# Editing a minibinder against 5-formyltetrahydrofolate cyclo-ligase

A phenylalanine on a loop offers its aromatic ring at this site on 5-formyltetrahydrofolate cyclo-ligase from Alphaproteobacteria. The site also includes a proline-bearing loop, a pair of glycines and a helix rich in charged residues. All structures and outcomes here were computed, with no affinity measurements behind them.

Target sequence: MSDLERRKAKARSDGYAARARAHAAGFGAARQAAGHALRVLAGAPAARVVAGYLPIRTEIDPRPGMLALHGLGYTVCVPVIEAPAHPLLFRVWKPEVALVPGPFKVLIPAEGDWIEPDALLVPLIAFDDEGHRLGYGGGFYDRTLHALRAHRVVRAYGFAYEGQHVPEVPRGLTDAPLDAVVTETGARLPAAR

Starting binder, 63 residues: MKKEEIMSYILNYLLQYGVDGLDKEDQYDFFRFLSKTYDFTFEEFLEYLEEVKKFIEENGLLR

Computed backbone of the complex, before any changes:
Amino acid sequence: MSDLERRKAKARSDGYAARARAHAAGFGAARQAAGHALRVLAGAPAARVVAGYLPIRTEIDPRPGMLALHGLGYTVCVPVIEAPAHPLLFRVWKPEVALVPGPFKVLIPAEGDWIEPDALLVPLIAFDDEGHRLGYGGGFYDRTLHALRAHRVVRAYGFAYEGQHVPEVPRGLTDAPLDAVVTETGARLPAAR
Amino acid sequence: MKKEEIMSYILNYLLQYGVDGLDKEDQYDFFRFLSKTYDFTFEEFLEYLEEVKKFIEENGLLR
């Protein structure tokens, strides 16, 4: 493994532990973060199709936000993994849709139209003040953002517990940037570049 | 590199679900998933899985 991959693996291990602590302590955090996500999306009026995700393990739960967005008339979708090294597909999500297991034990809608999002709530392990994120290592969101941004304007918002903040995320040249990170404490815009 | 990419998927799965997170049926299903993109054998998958477990242990990457 390269030195970068080793540093990322260590950072992921530390990040999973930090997220688990935040998850255990984060009573009400998902609802608070949902409110901040709604405010951020209200500031991006061209965004009408919003990708959430169905949370696994200790991810901050975006479903309160997804439900609120659906009730406000947004189209909500969730990622579906097609294959290794491919961009994510997205399927329309509605509150009562039947869910089935997909790759990596992630639940996916059993039915619904395939769609491309205008904005995404992006799960992550860690983030820094510059808007870099440490993802799960499959490169799915990086590939997805590169593919979408090739032909449309897309907003990428990290969705995380505040406790997942680190001073610096190890990163490579192919990592796709976030427009902001939303936590239970508010929206964090990247430092000026 | 095919091998490094496959091992990265295995590593990241085990970091999330624990070193014992792939039981024998899950191992074959995960191999089938990786085979959508990578041309390799189940025997190679098992070798890579053991290499990843050793890497995790040597580097203290699980709690």

The binder's first two helices met the target's loops around Pro84, Phe104 and Gly138, while its third helix and tail lay by the target's N-terminal helix. Each design was made from the running best and compared with it. Edited residues always belong to the binder, and the partners named for them belong to the target.

## 1. Lys36Leu and Thr37Met

Lys36 rested against the target's Ala83, while Thr37 touched Pro84 and hydrogen-bonded to its backbone. Replacing both brought a large predicted loss, and no reliable pose emerged. Two hydrophobic side chains may have been unsuited to this loop's exposed backbone, though neither edit could be blamed separately.

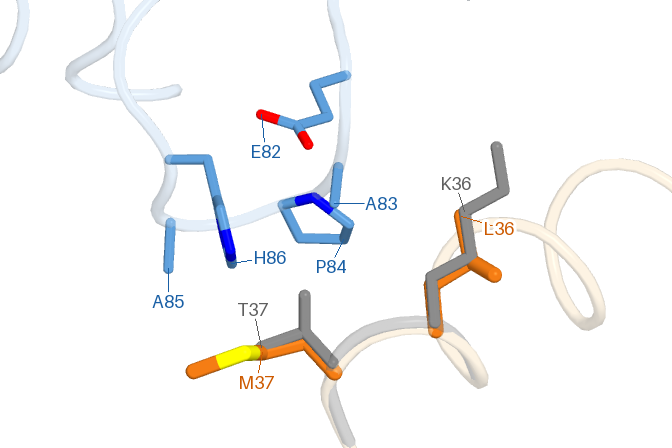
Lys36Leu and Thr37Met beside target residues Glu82 to His86, with old side chains gray, new ones orange and the target blue. Only one of the repeated predictions is pictured each time, with dashes for its possible hydrogen bonds; the description keeps to bonds found in a majority of the models.

## 2. Leu11His, Leu34Thr and Arg63Glu

Leu11 lay against the target's Met1, Leu34 grazed Pro84, and Arg63 had no lasting partner. The predicted loss was large. His11 met Ala9 instead, Thr34 touched Pro84, and Glu63 stayed free. Elsewhere, binder Tyr17 lost its hydrogen bond to target Phe104. Making two leucines polar may have disturbed the binder's helical packing.

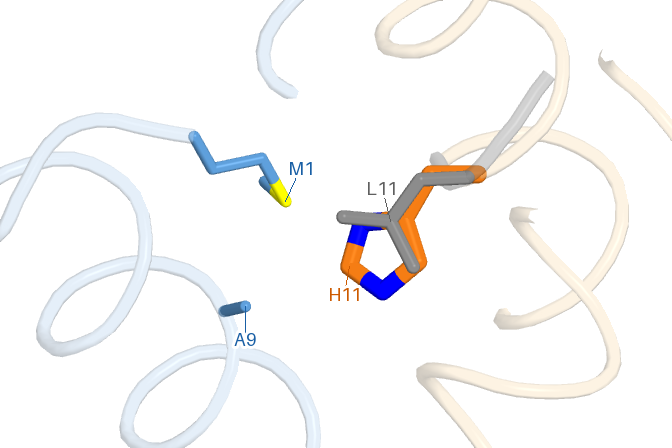
Leu11His with the target's Met1 and Ala9.

## 3. Asn59Glu

Asn59, in the third helix, made no consistent target contact. Glutamate there produced a predicted gain and became the running best. It formed a salt bridge with the target's Lys10, suggesting that negative charge suited this basic stretch of helix.

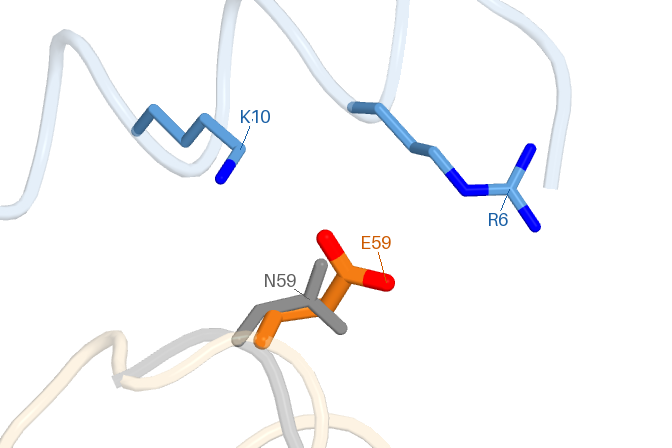
Asn59Glu near the target's Arg6 and Lys10.

## 4. Tyr13Ala, Tyr38Trp and Glu59Ser

Tyr13 leaned on the target's Phe104, Tyr38 touched Pro84, and Glu59 paired with Lys10. A large predicted loss followed. Trp38 still reached Pro84, but Ala13 and Ser59 held no target partner. Giving up an aromatic contact and a salt bridge together probably accounted for much of the cost.

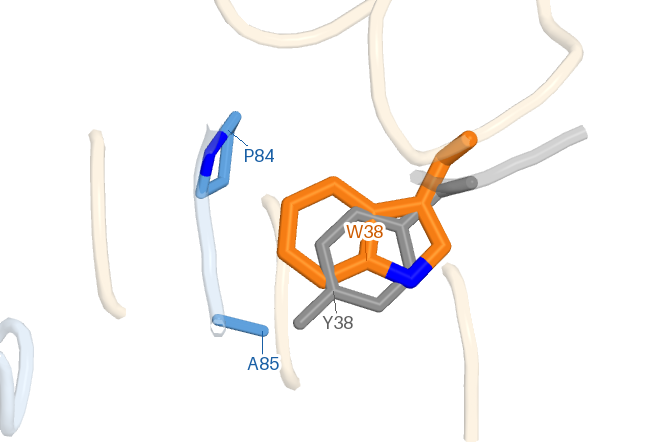
Tyr38Trp beside the target's Pro84 and Ala85.

## 5. Lys36Gln

In the running best, Lys36 touched the target's Ala83 and hydrogen-bonded to the backbone of Glu82. This edit gave a predicted loss. Gln36 kept both contacts, although binder Tyr38 left target Pro84. The contacts explained little, but lysine's positive charge may have helped near the acidic Glu82.

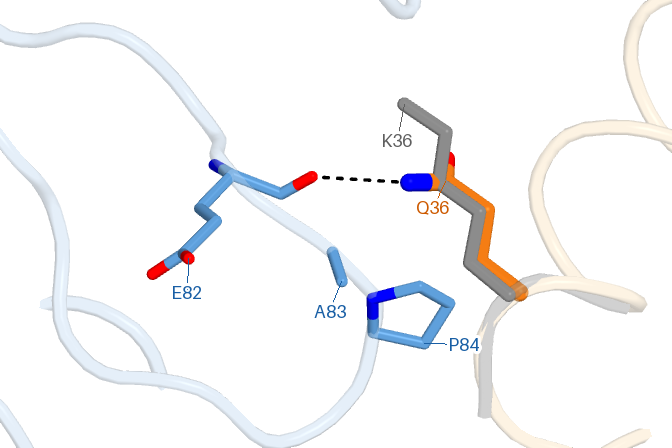
Lys36Gln with the target's Glu82, Ala83 and Pro84.

## 6. Leu61Asp

Leu61, in the tail, sat against the target's Ala9 and Lys10, with a backbone hydrogen bond to Ser13. The prediction was essentially unchanged, and the edit was not kept. Asp61 touched only Lys10, which binder Leu62 now reached too. The tail apparently could rearrange to compensate.

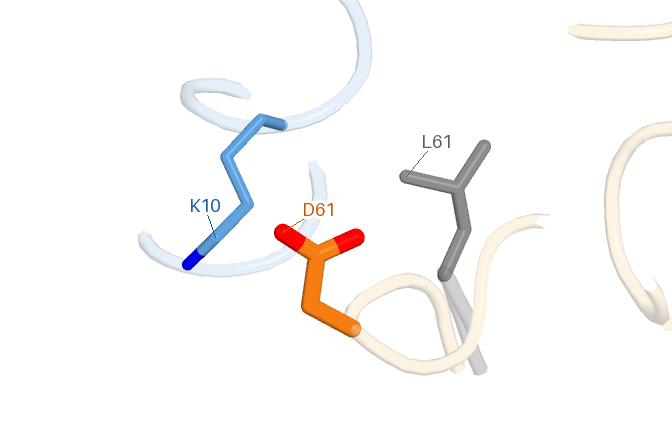
Leu61Asp near the target's Lys10, with the old binder laid onto the new pose.

## 7. Leu34Trp and Leu61Asp

Leu34 now touched the target's Pro84, and Leu61 contacted Ala9, Lys10 and Ser13. This pair incurred a large predicted loss. Trp34 stayed on Pro84 and Asp61 formed a salt bridge with Lys10, but binder Tyr9 lost its contact with Pro84 and its hydrogen bonds to the Ala85 and Gly138 backbones. Since Leu61Asp alone had been neutral, the tryptophan was the likely cause, its bulk perhaps displacing Tyr9.

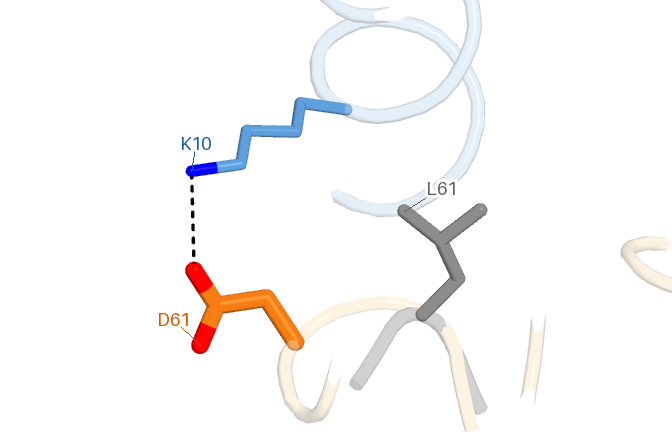
Leu61Asp and the target's Lys10, with the old binder superimposed on the new pose.

## 8. Asp26Glu

Asp26, in the second helix, only brushed the target's Lys105 in the running best. Lengthening it left the prediction about level, so aspartate stayed. Glu26 made a salt bridge with Lys105, but water competes for such surface pairs, which may explain the lack of benefit.

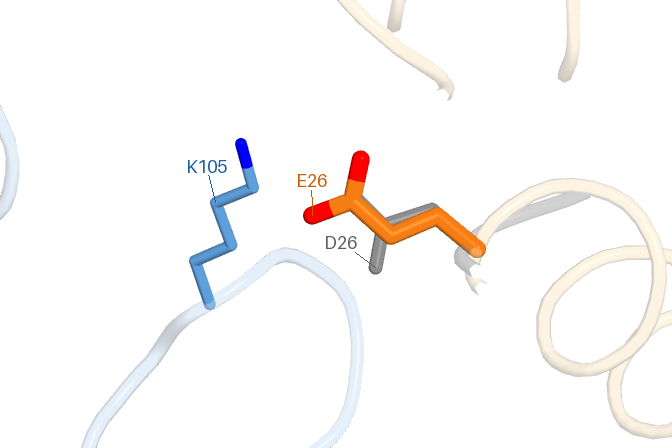
Asp26Glu with the target's Lys105.

## 9. Tyr17Asn and Leu61Phe

Tyr17 lay against the target's Arg57 and Lys105 and hydrogen-bonded to the Phe104 backbone, while Leu61 contacted Ala9, Lys10 and Ser13. The result was a predicted loss. Phe61 preserved the leucine's contacts, whereas Asn17 made only a hydrogen bond to Arg57, and binder Gln16 lost its backbone bond to that arginine. Removing the tyrosine's broad ring seemed the likelier cause.

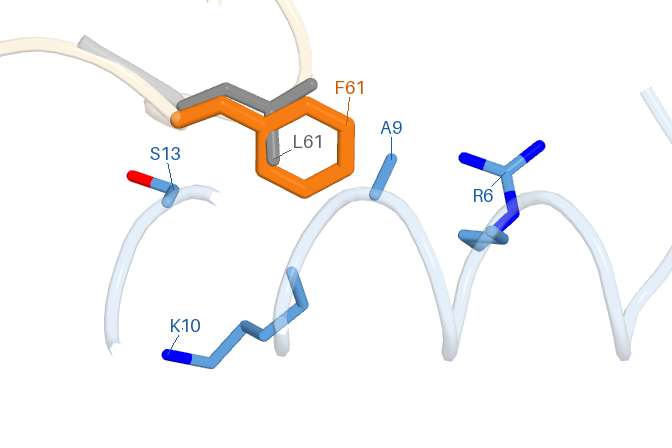
Leu61Phe among the target's Arg6, Ala9, Lys10 and Ser13.

## 10. Tyr9Lys and Phe33Leu

Tyr9 nestled against the target's Pro84, Gly138 and Phe140, hydrogen-bonding to the backbones of Ala85 and Gly138. Phe33 spanned Ile81, Ala83, Pro84, Pro103 and Phe104. Changing both led to a large predicted loss, with no dependable pose. The two rings probably anchored the interface, although their separate contributions remained unknown.

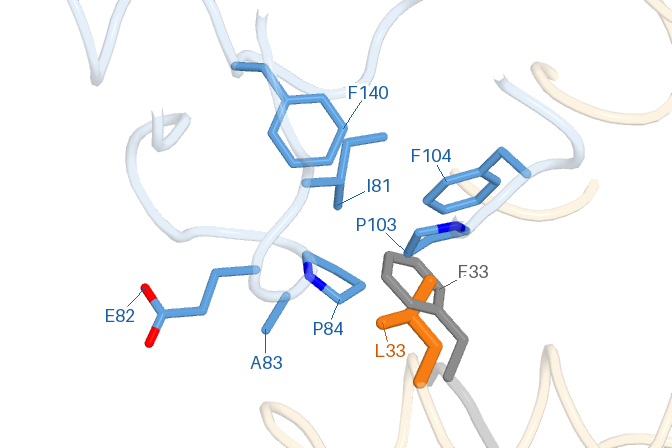
Phe33Leu amid target residues including Ile81, Pro84, Pro103 and Phe104.

## 11. Lys36Gly

Lys36 contacted the target's Ala83 and the Glu82 backbone. Removing its side chain caused a predicted loss. Gly36 held neither contact, and glycine also tends to destabilize helices. Like glutamine, it lacked the positive charge that may have suited this spot.

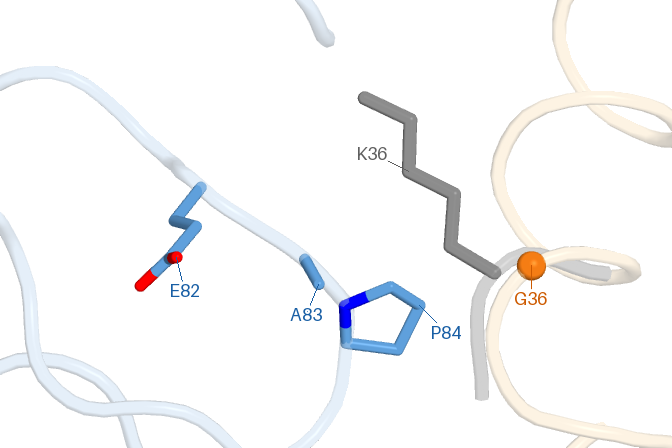
Lys36Gly beside the target's Glu82, Ala83 and Pro84.

## 12. Asn12Trp and Tyr17Gln

Asn12 hydrogen-bonded to the target's Arg12 and touched Tyr136, while Tyr17 engaged Arg57, Phe104 and Lys105. Together the edits gave a large predicted loss. Trp12 reached Phe104, Tyr136 and Phe140, but Gln17 merely skimmed Arg57, and binder Gln16 no longer packed against that arginine. The new aromatic contacts may have come with crowding, adding to the cost of losing Tyr17.

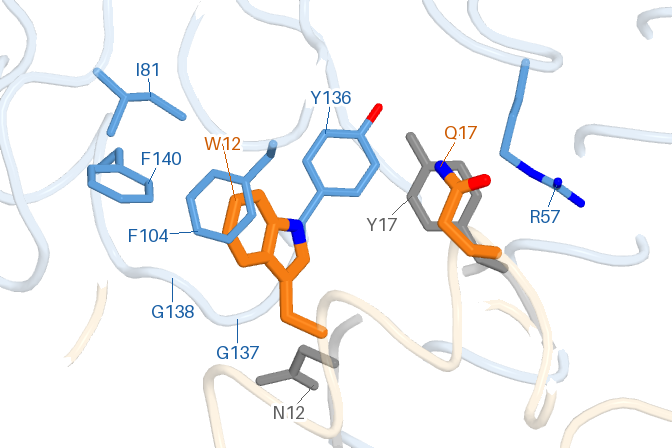
Asn12Trp and Tyr17Gln with target residues including Arg57, Phe104, Tyr136 and Phe140.

## 13. Tyr13Glu, Lys36Arg and Leu61Ile

Tyr13 touched the target's Phe104, Lys36 met Glu82 and Ala83, and Leu61 contacted Ala9, Lys10 and Ser13. Here the predicted loss was large. Ile61 retained the leucine's contacts, and Arg36 kept only the Glu82 hydrogen bond. Glu13 still touched Phe104, but binder Tyr17 lost its bond to that residue's backbone. A carboxylate against a nonpolar ring was a plausible, though unisolated, cause.

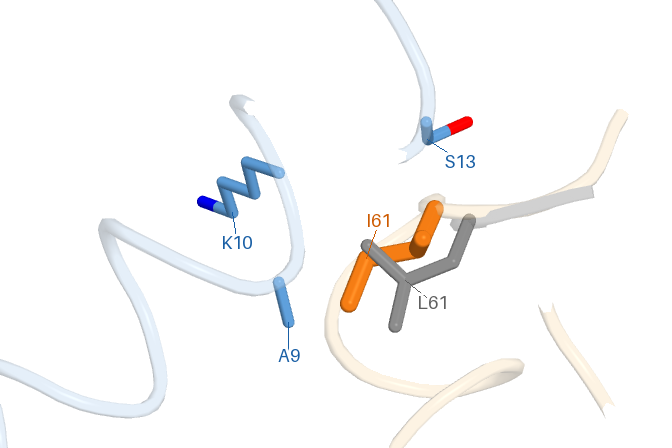
Leu61Ile with the target's Ala9, Lys10 and Ser13.

## 14. Leu15Gln and Gln16Met

Leu15 rested on the target's Ala9 and Tyr16. Gln16 touched Tyr16, Arg57 and Tyr136, with a backbone hydrogen bond to Arg57. The pair delivered a predicted gain and became the running best. Gln15 hydrogen-bonded to the Ala9 backbone, while Met16 kept the Arg57 bond and settled among Ile56, Phe104 and Tyr136. Binder Tyr17 also gained packing against Phe104. Flexible, nonpolar methionine plausibly suited this hydrophobic cluster, though either edit could have driven the gain.

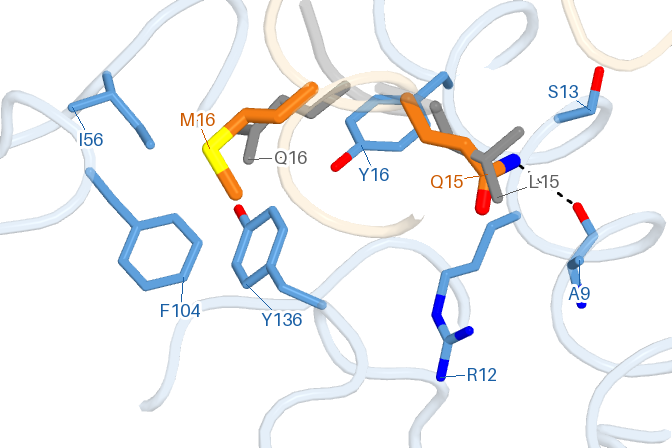
Leu15Gln and Gln16Met with target residues including Ala9, Ile56, Phe104 and Tyr136.

## 15. Ile10Leu

Ile10, in the first helix, had no regular target partner. The edit made no appreciable predicted difference and was dropped. Leu10 likewise stayed off the target, consistent with a mild swap outside the interface. The salt bridge from binder Glu59 to target Lys10 disappeared without evident cost.

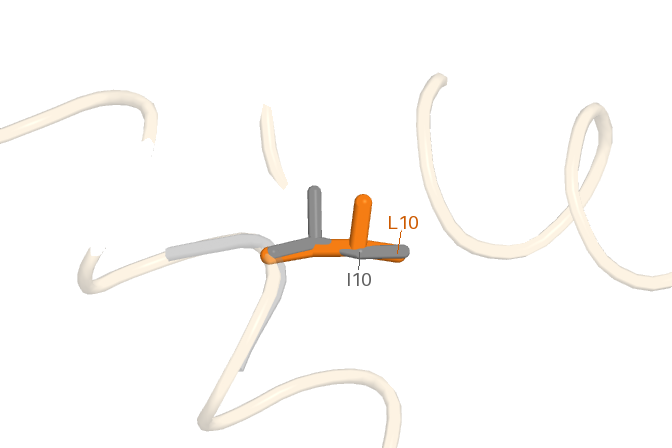
Ile10Leu, with no target residue close enough to be drawn.

## 16. Glu4Arg and Glu59Pro

Glu4 grazed the target's Met1, and Glu59 now formed salt bridges with both Arg6 and Lys10. A predicted loss resulted. Neither new residue held a target contact, although binder Glu58 took over the pairing with Arg6. Proline removed a charge and may have distorted the third helix, but Arg4 could also have contributed.

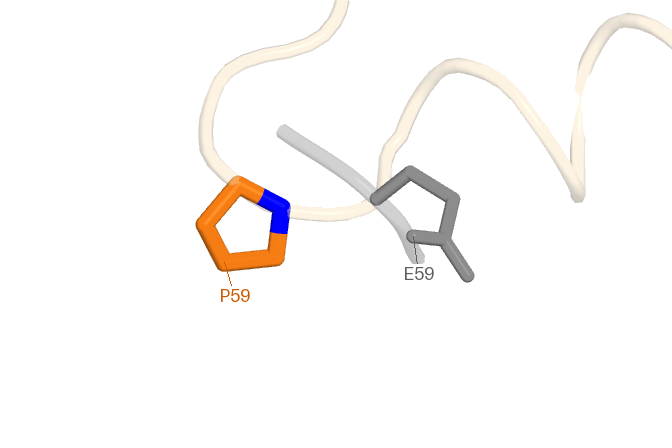
Glu59Pro, with the old binder laid onto the new pose and no target residue near enough to show.

## 17. Asn12His and Tyr13Asn

Asn12 now touched the target's Tyr136 and Gly137 and hydrogen-bonded to both backbones, while Tyr13 lay on Phe104. These edits registered a predicted loss. His12 kept its Tyr136 contacts and reached Phe104 but left Gly137. Asn13 still touched Phe104, whereas binder Met16 no longer did. Packing around that target ring had probably suffered.

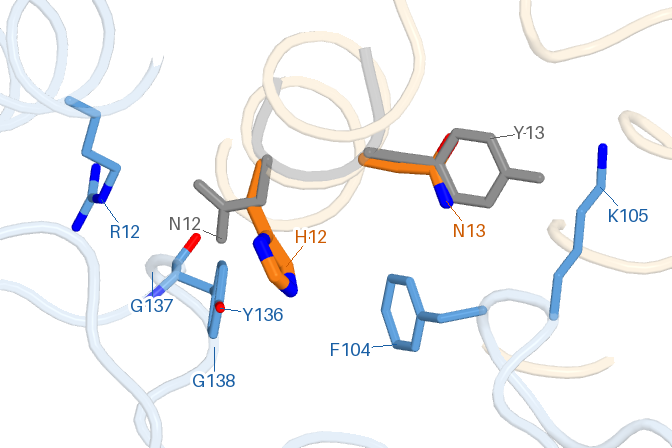
Asn12His and Tyr13Asn with target residues including Phe104, Tyr136 and Gly137.

## 18. Ser8Lys, Asn12Ala and Arg63His

Ser8 made only glancing contact with the target's Met1, Glu5 and Gly137. Asn12 bonded to the Tyr136 and Gly137 backbones, and Arg63 had no stable partner. The trio yielded a predicted gain and became the running best. Lys8 formed a salt bridge with target Glu5, Ala12 sat against Gly137, and His63 touched Ser13 and Ala17, hydrogen-bonding to the serine. Charge pairing, a helix-favoring alanine and a tethered tail could each have helped.

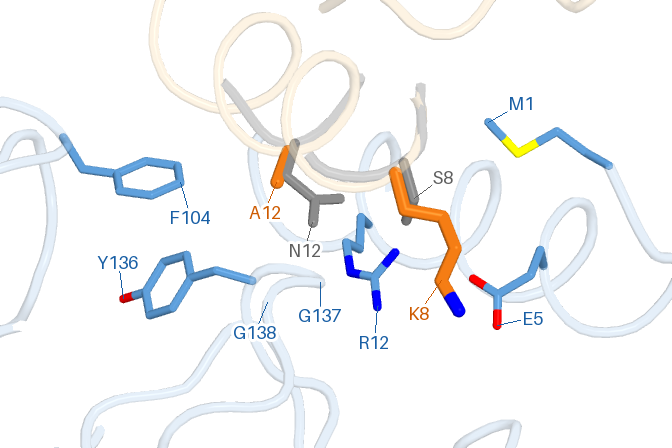
Ser8Lys and Asn12Ala with target residues including Glu5, Tyr136 and Gly137.

## The final design

Design 18 was the best overall, a large predicted gain over the start, with a confidently modelled interface. It carried Ser8Lys, Asn12Ala, Leu15Gln, Gln16Met, Asn59Glu and Arg63His.

Final binder: MKKEEIMKYILAYLQMYGVDGLDKEDQYDFFRFLSKTYDFTFEEFLEYLEEVKKFIEEEGLLH

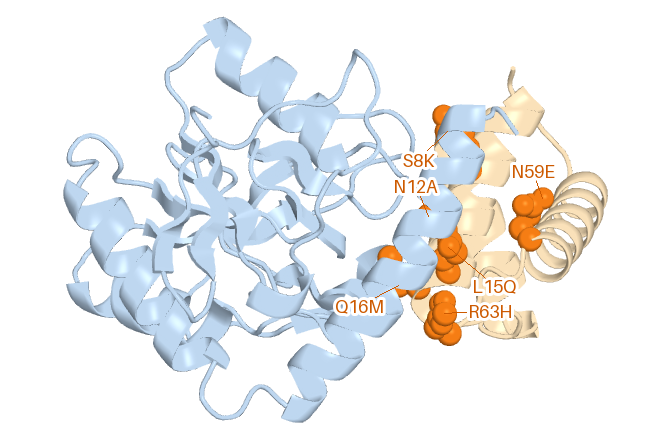
The final complex, with the target pale blue, the binder pale orange and side chains that differ from the start as orange spheres.

## What this target wants from a binder

The predictions favored an aromatic core: binder Tyr9 between target Pro84 and Gly138, Phe33 spanning Pro84 and Phe104, and Tyr13 and Tyr17 beside Phe104. Every design replacing one of these showed a predicted loss, though always alongside other edits. Binder Phe30, never edited, also touched that ring. The favored design added nonpolar Met16 nearby, polar Gln15 facing the target's Ala9 backbone and small Ala12 against its Gly137.

Around this core, the predictions favored complementary charges. Binder Glu59, facing target Arg6 and Lys10, was the only edit to give a predicted gain alone. Lys36 was preferred to glutamine or glycine near target Glu82, while Lys8 opposite target Glu5 and His63 beside target Ser13 had support only as part of a group. Binder positions 10, 26 and 61 tolerated the single edits tried.

The predictions argued against tryptophan at binder position 34 and, less directly, against large rings at 12, proline at 59 and paired hydrophobic replacements at 36 and 37. New contacts did not bring a predicted gain when the core tyrosines lost theirs.